# Designing a minibinder against a DUF2383 protein

The target is a DUF2383 domain-containing protein from Cytophagales.

Target sequence: MTHSREISHLNTLVSLHYDRIACYAQATDLLTPVAKGLDAAPFFAQLAQGCLHAVRELTAEIKRLGGVPAAAQTLGGKTLLLWMEVQTAVSGNALQTIMGSCLRMNRMAVRGYERAMGSQAAFSDTVRQQLLDQKIGLEATSTLIQTYKDLQRSYLVSEQV

Starting binder, 71 residues: SLVRRLRRRLSTADTYLALYFIAREAAEIVANDDDDDDDNEALLEDVEEHIPKIYRKYERAARRERRRRRR

Co-folded model of the target and the binder:
């Protein structure tokens, strides 16, 4: 029995998490010179670990179905990372630009989950629950990113006064 | 990062010109993406809004460099 539809959706999700990992690494590099109070590196490293956990779960299912796990980012993710770096270089508000790009990358991943779960792919109930839990984790991560942005903005305003 | 590599190799004006062409390429990639959703449309609008701003930064930097060469 072929599982090509399932493998294709799961591999897209793997690639979207690779996009998120690359985004967090780039965000760390770009934000470190301006971040206050809360170090960017440990914050984004924690988020990348969540991505790696999801990739391990997705990879295990892809292999179980006889597929080959993806190792590359999506074209859209690579393009967004390129734009993020350009926009940060020319913008007067690096914090907003960097955090906004991470939030956009997360929304792309959430939409990937919605497409996979709404598709005609024949995922088992166990896999469907796994995808739902991963999507909930993505949504929680977006909240953490927004909170980090708000705390950093608060530190910047307080130092101006 | 790409911007650090450009700044190491190029003048400030040439760096902004390179970023301008990169932004135009990014806009084309997003505009041609078959996955046409609200996030892609918003990204395209954002990129397209910034393209003329980057070009103005190039123009200002190029004018500064012409003045320095005349000294």
């Amino acid at each position: 029995m072929t599982h090509s539809r399932e493998i294709s959706h799961l591999n897209t999700l793997v690639s979207l998490h690779y996009d998120r990992i690359a985004c967090y690494a780039q965000a760390t590099d770009l934000l470190t010179p301006v971040a206050k109070g809360l170090d960017a590196a440990p914050f984004f490293a924690q988020l990348a670990q969540g991505c790696l956990h999801a990739v391990r779960e997705l990879t295990a299912e892809i292999k179980r179905l006889g597929g080959v796990p993806a190792a590359a980012q999506t074209l859209g993710g690579k393009t967004l990372l390129l734009w993020m770096e350009v926009q940060t270089a020319v913008s007067g508000n690096a914090l907003q630009t960097i955090m906004g790009s991470c939030l956009r990358m997360n929304r792309m991943a959430v939409r990937g989950y919605e497409r996979a779960m709404g598709s005609q792919a024949a995922f088992s109930d166990t896999v469907r629950q796994q995808l739902l839990d991963q999507k909930i984790g993505l949504e929680a991560t977006s909240t953490l990113i927004q909170t980090y942005k708000d705390l950093q903005r608060s530190y910047l305003v307080s130092e101006q006064v | 990062s790409l911007v650090r590599r450009l700044r190491r190799r190029l003048s400030t004006a040439d760096t902004y010109l390179a970023l301008y062409f990169i932004a135009r390429e990014a806009a084309e990639i997003v505009a041609n993406d078959d996955d046409d959703d609200d996030d892609n449309e918003a990204l395209l609008e954002d990129v397209e809004e910034h393209i003329p701003k980057i070009y103005r930064k190039y123009e200002r930097a190029a004018r500064r460099e012409r003045r320095r060469r005349r000294r």

The site is helical. One stretch of the target offers the nonpolar L75, L80, L82, W83, V86, A89 and V90, interspersed with the polar T79, E85 and Q87. Another presents R104, R107, R111 and R115. The binder meets them with its N-terminus, its second and third helices, and an acidic loop.

Every structure and outcome here is computed, and none is measured. Each round tests one or more substitutions in the template, meaning the best binder so far.

## Round 1: L43→V

With L43→V, the binder is predicted to bind much worse. L43, in its third helix, packs against the target's L80 and R104, whereas the variant has no reliable placement on the target. Valine is shorter and less suited to helices, so lost reach or a less stable helix could be responsible.

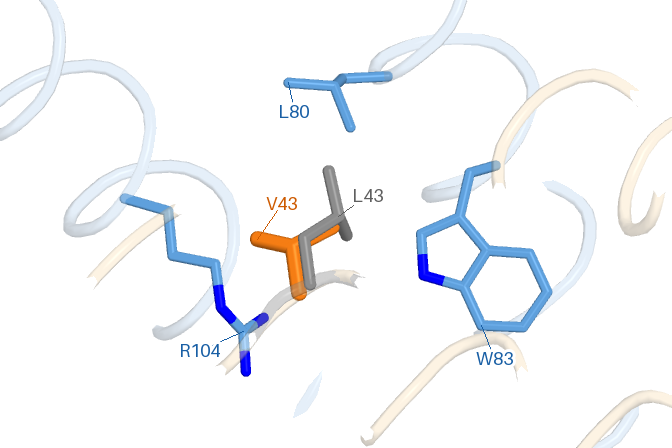
L43→V beside the target's L80, W83 and R104, with the old side chain gray, the new one orange and target residues blue. In every panel, a dashed line is a polar contact in that particular model; the text counts only contacts that most of the models share.

## Round 2: D46→N + H50→D

The pair D46→N + H50→D falls far behind in the prediction. In the template's third helix, D46 hydrogen-bonds to the target's W83 and Q87 and forms a salt bridge with R104, while H50 rests against W83. The substitutions remove one negative charge and put another in place of a ring. The variant cannot be positioned with confidence, and neither change can be blamed individually.

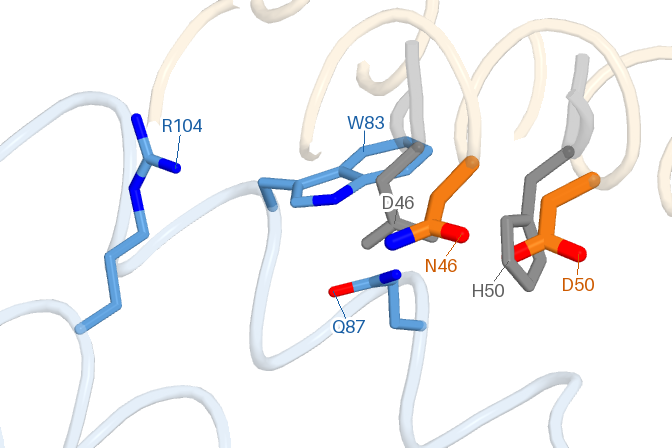
D46→N + H50→D with the target's W83, Q87 and R104.

## Round 3: A26→L

A26→L makes the modelled interaction much stronger. The alanine, in the binder's second helix, only grazes the target's T79, but leucine packs against T79, L82 and W83. The larger side chain probably fills a hydrophobic space, outweighing the loss of packing between binder A23 and target W83, and between binder I29 and target L75. This variant becomes the template.

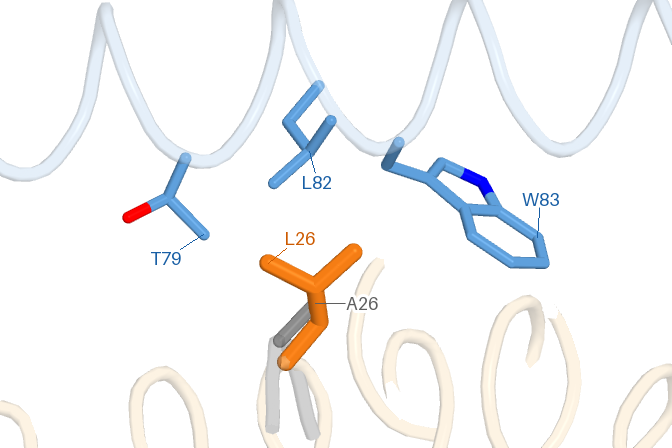
A26→L among the target's T79, L82 and W83.

## Round 4: I29→S

The calculation disfavors I29→S. At this position in the binder's second helix, isoleucine and serine both just brush the target's T79, so the contacts do not explain the decline. Serine's weaker preference for helices may contribute. The template keeps I29.

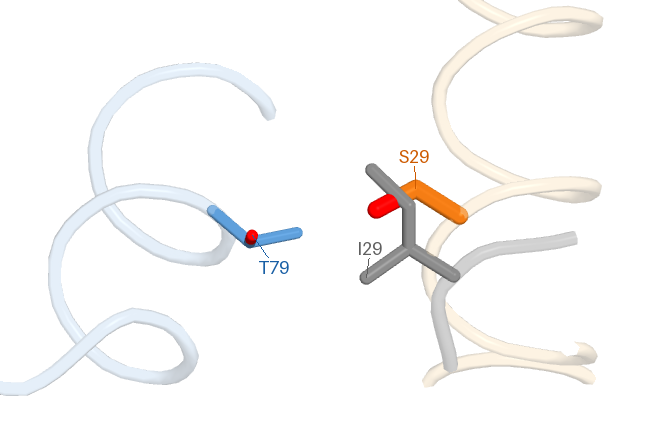
I29→S next to the target's T79.

## Round 5: D46→E + I54→V

D46→E + I54→V is predicted to bind far worse. The longer acid at binder position 46 keeps the salt bridge to the target's R104 but loses the hydrogen bond to W83. Farther along the helix, valine packs on the target's V90 as isoleucine does. Contacts with target E85 also shift: binder L2 gains packing, V3 loses it, and S1 loses its hydrogen bond. The missing bond to W83 is a plausible cause, though it is not tested alone.

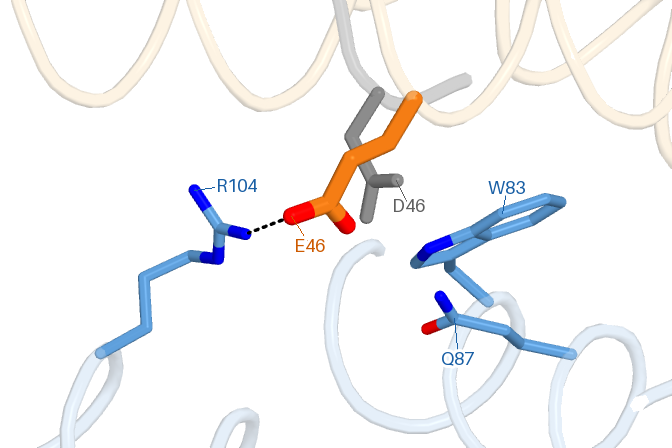
D46→E with the target's W83, Q87 and R104.

## Round 6: L43→V + D46→Y

Under L43→V + D46→Y, the modelled interaction gets much weaker. The template's L43 touches the target's L80, W83 and R104, and its D46 bonds to W83 and R104. No dependable arrangement emerges for the variant. Because L43→V alone is very costly in round 1, this tells us little about tyrosine.

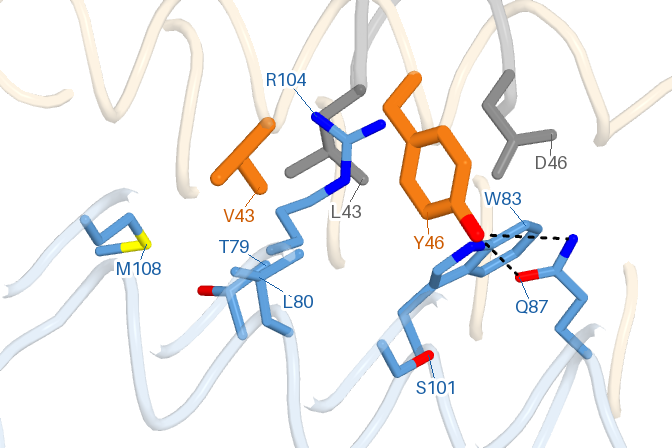
L43→V + D46→Y amid target residues including L80, W83, Q87 and R104.

## Round 7: H50→N

H50→N leaves predicted binding about the same. The binder's histidine lies against the target's W83 and Q87, and the smaller asparagine retains only W83. Neither the ring nor its contact with Q87 appears essential. The template keeps H50.

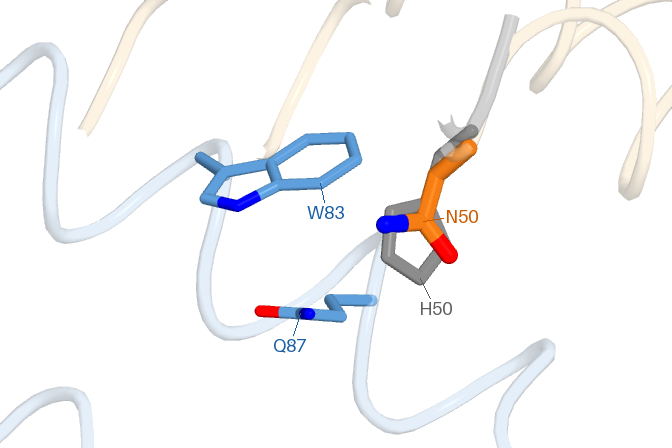
H50→N near the target's W83 and Q87.

## Round 8: S1→N + I22→M

S1→N + I22→M comes out behind in the prediction. The binder's first residue hydrogen-bonds to the target's E85 either way. In the second helix, I22 packs on the target's L82, while the more flexible methionine only skims L82 and V86. Looser packing is the likelier explanation, although the two effects are not separated.

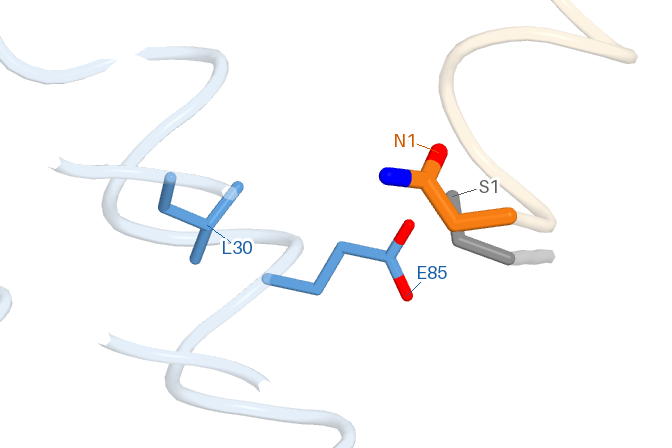
S1→N with the target's L30 and E85.

## Round 9: V3→I + V47→M

The calculation sees little difference with V3→I + V47→M. In the binder's first helix, I3 preserves the backbone hydrogen bond to the target's E85 and the packing on E85 and A89. In the third, M47 meets the target's W83 as valine does. Binder A23 and I51 gain contact with W83 while L43 loses it, and binder I29 reaches target L75. Both positions seem to tolerate a larger nonpolar residue, but the template stays.

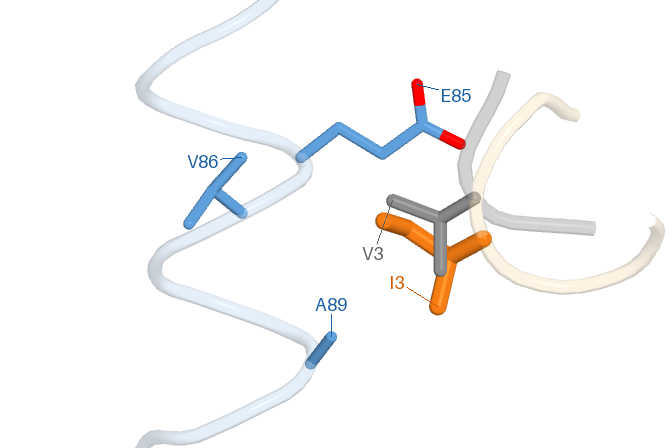
V3→I beside the target's E85, V86 and A89.

## Round 10: L26→H

L26→H is strongly disfavored by the calculation. The binder's leucine nestles among the target's T79, L82 and W83, and with histidine the complex has no well-defined geometry. A flat, polar ring is probably a poor match for this largely hydrophobic spot.

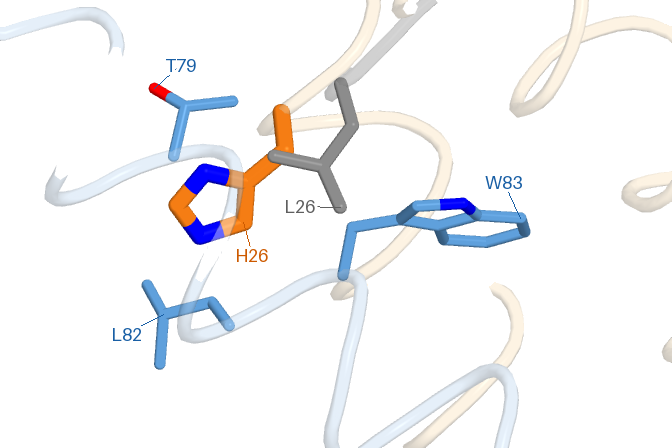
L26→H with the target's T79, L82 and W83.

## Round 11: I29→N + D38→E

The binder carrying I29→N + D38→E is predicted to bind worse. Its position 29 loses even the light touch on the target's T79. E38, in the third helix, just reaches the target's R111, where aspartate makes no lasting contact. Nearby, binder D39 gains packing on target M108 but loses its salt bridge to R107, and binder L43 leaves target L80. The decline agrees with round 4 in suggesting that polar residues suit position 29 poorly, though E38 may share responsibility.

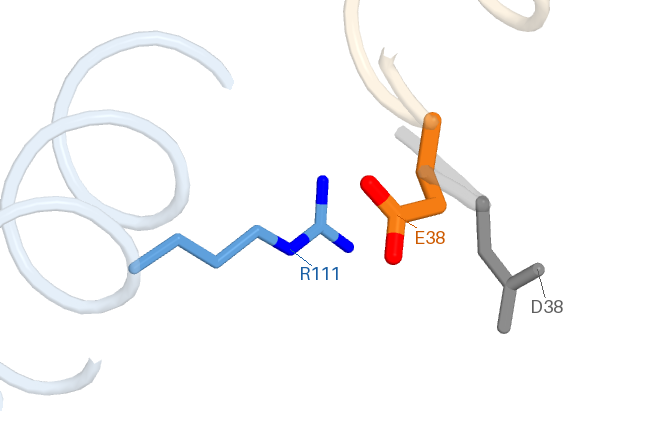
D38→E near the target's R111.

## Round 12: D37→T

After D37→T, the modelled interaction is essentially unchanged. D37, in the binder's acidic loop, lies against the target's R111, whereas threonine makes only glancing contact with R115. This charge seems dispensable, perhaps because neighboring aspartates still face the arginines. The template retains D37.

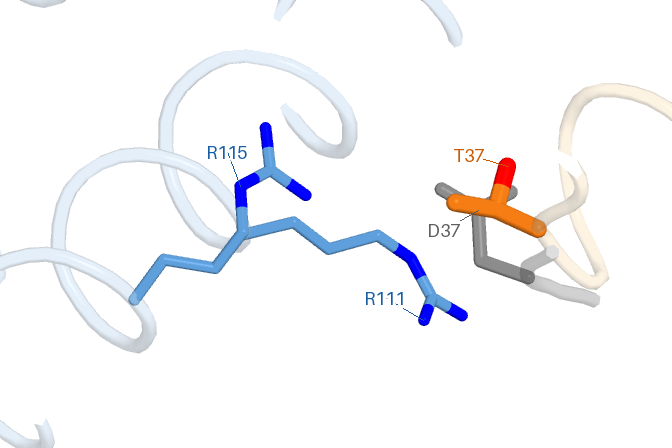
D37→T with the target's R111 and R115.

## Round 13: V47→S

V47→S comes out far behind in the prediction. The binder's V47 packs on the target's W83, and the serine variant finds no convincing pose. Since methionine is tolerated in round 9, the position probably needs nonpolar bulk against the tryptophan, which a small hydroxyl-bearing side chain cannot supply.

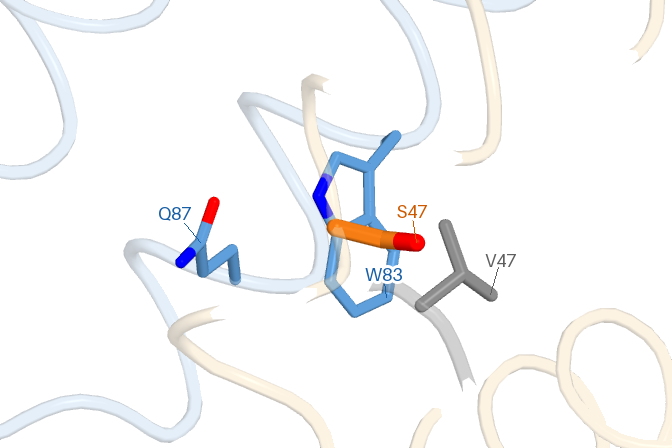
V47→S near the target's W83 and Q87, with the variant laid onto the earlier design's pose.

## Round 14: L2→Q + Y16→G

With L2→Q + Y16→G, predicted binding is much worse. The binder's L2 makes a backbone hydrogen bond to the target's E85, and Y16 packs on V90. Neither replacement keeps a stable contact. Binder S1 loses its bond to E85, V3 shifts its packing from E85 to target K78, L6 and R7 meet target L82, and L19 leaves target V86. Glycine may destabilize the second helix as well as removing a ring, but either substitution could drive this rearrangement.

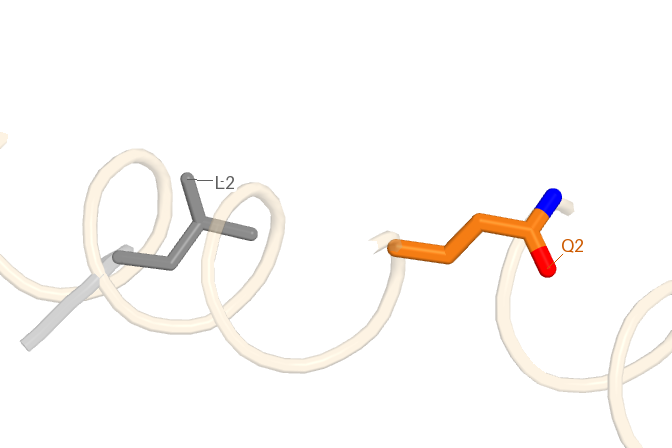
L2→Q with the old binder laid onto the new pose, where no target residue is close enough to be drawn.

## Round 15: D46→N + V47→I

D46→N + V47→I is favored by the calculation. The binder's N46 keeps the hydrogen bond to the target's W83 while giving up the salt bridge to R104, so that bridge appears unnecessary here. I47 still packs on W83, and its extra carbon may improve the fit, although credit cannot be divided between the substitutions. D46→N also appears in round 2, whose large decline may therefore reflect H50→D or the different template. Both N46 and I47 are carried forward.

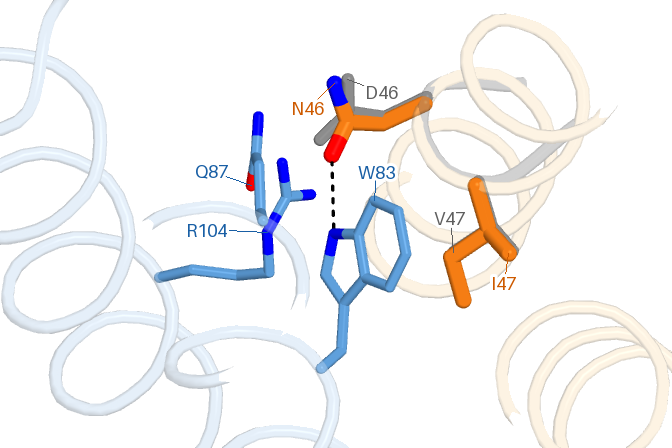
D46→N + V47→I with the target's W83, Q87 and R104.

## Round 16: N46→Q + K57→L

N46→Q + K57→L comes out level in the prediction. The binder's Q46 preserves the hydrogen bond to the target's W83, so length alone is unlikely to explain the result with glutamate in round 5. Later in the third helix, L57 packs on the target's V90, as lysine can through its hydrocarbon stem. The template is unchanged.

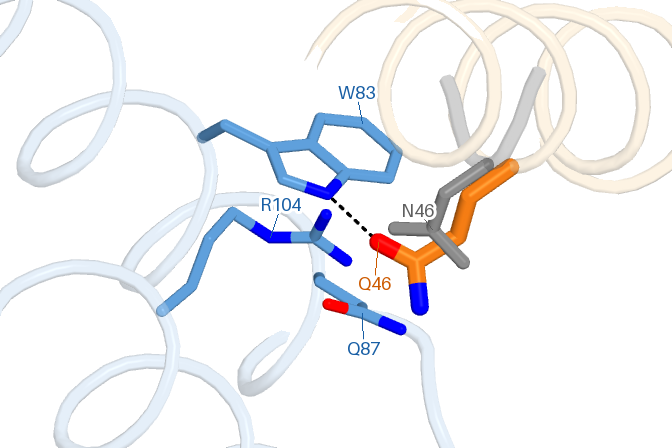
N46→Q beside the target's W83, Q87 and R104.

## Round 17: H50→E + K57→L

H50→E + K57→L is predicted to bind about as well as the template. Like asparagine in round 7, the binder's E50 stays against the target's W83 and loses Q87, while L57 again meets V90. An acid can thus be accommodated at position 50, and its charge alone is unlikely to explain round 2. Neither substitution is kept.

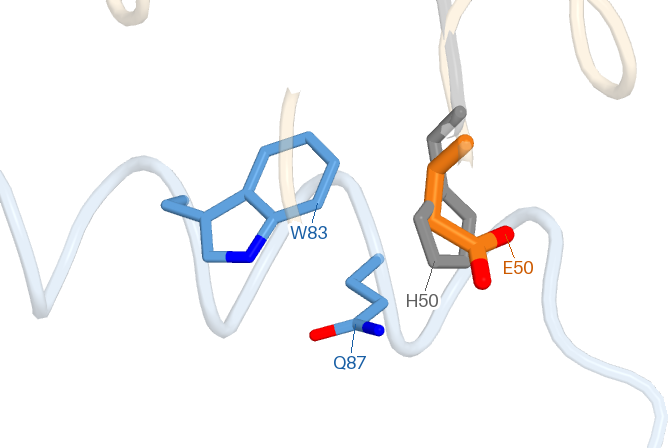
H50→E with the target's W83 and Q87.

## Round 18: L26→H

When L26→H is applied to the current template, the modelled interaction gets far weaker. This time the binder has a defined pose, in which histidine touches the target's T79 and L82 but lacks leucine's packing on W83. Together with rounds 3 and 10, this suggests that position 26 needs a nonpolar side chain that reaches the tryptophan. L26 stays.

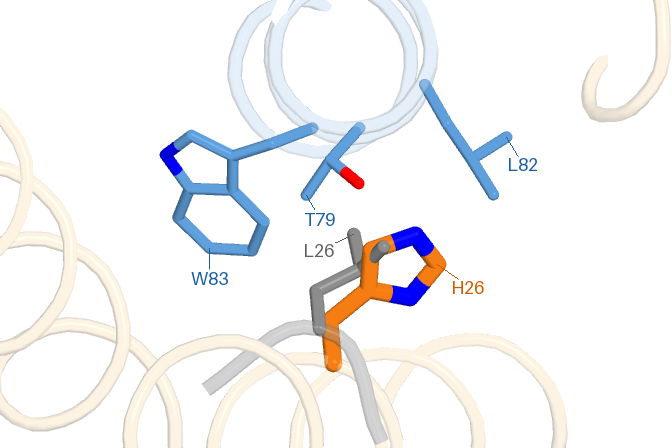
L26→H among the target's T79, L82 and W83.

## The resulting design

The best design is the template from round 15, carrying A26→L + D46→N + V47→I. It is predicted to bind far better than the starting binder, with a confidently modelled interface.

Final sequence: SLVRRLRRRLSTADTYLALYFIARELAEIVANDDDDDDDNEALLENIEEHIPKIYRKYERAARRERRRRRR

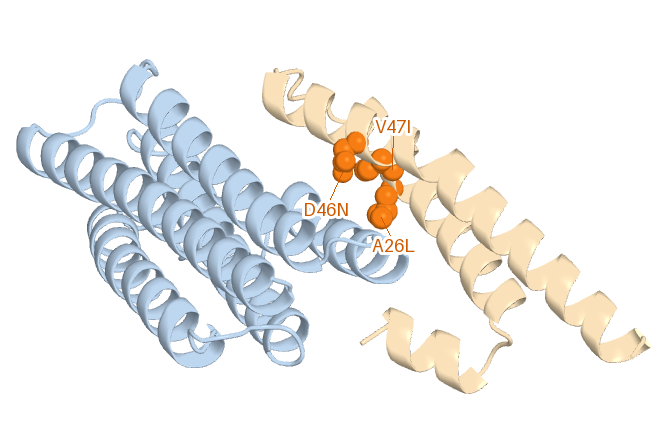
The final complex, with the target pale blue, the binder pale orange and side chains that differ from the start as orange spheres.

## What the target wants from a binder

The predictions favor surrounding the target's W83 with nonpolar side chains. Leucine at binder position 26 gives the clearest gain and also covers target T79 and L82. Leucine at 43 links W83 with L80 and R104, and position 47 accepts valine, isoleucine or methionine. At 46, the favored designs hydrogen-bond to W83, and a neutral amide serves.

Around this core, binder I22, L19, Y16 and I54 cover the target's L82, V86 and V90. The N-terminus holds target E85, while binder D35 and D39 pair with the arginines. These contacts persist from start to finish, but their individual worth is not isolated. Binder positions 3, 37, 50 and 57 tolerate the alternatives tried in the neutral rounds.

The calculations argue against alanine or histidine at binder position 26, valine at 43, serine at 47 and, less sharply, polar residues at 29. Above all, they favor close hydrophobic packing on and around the target's W83.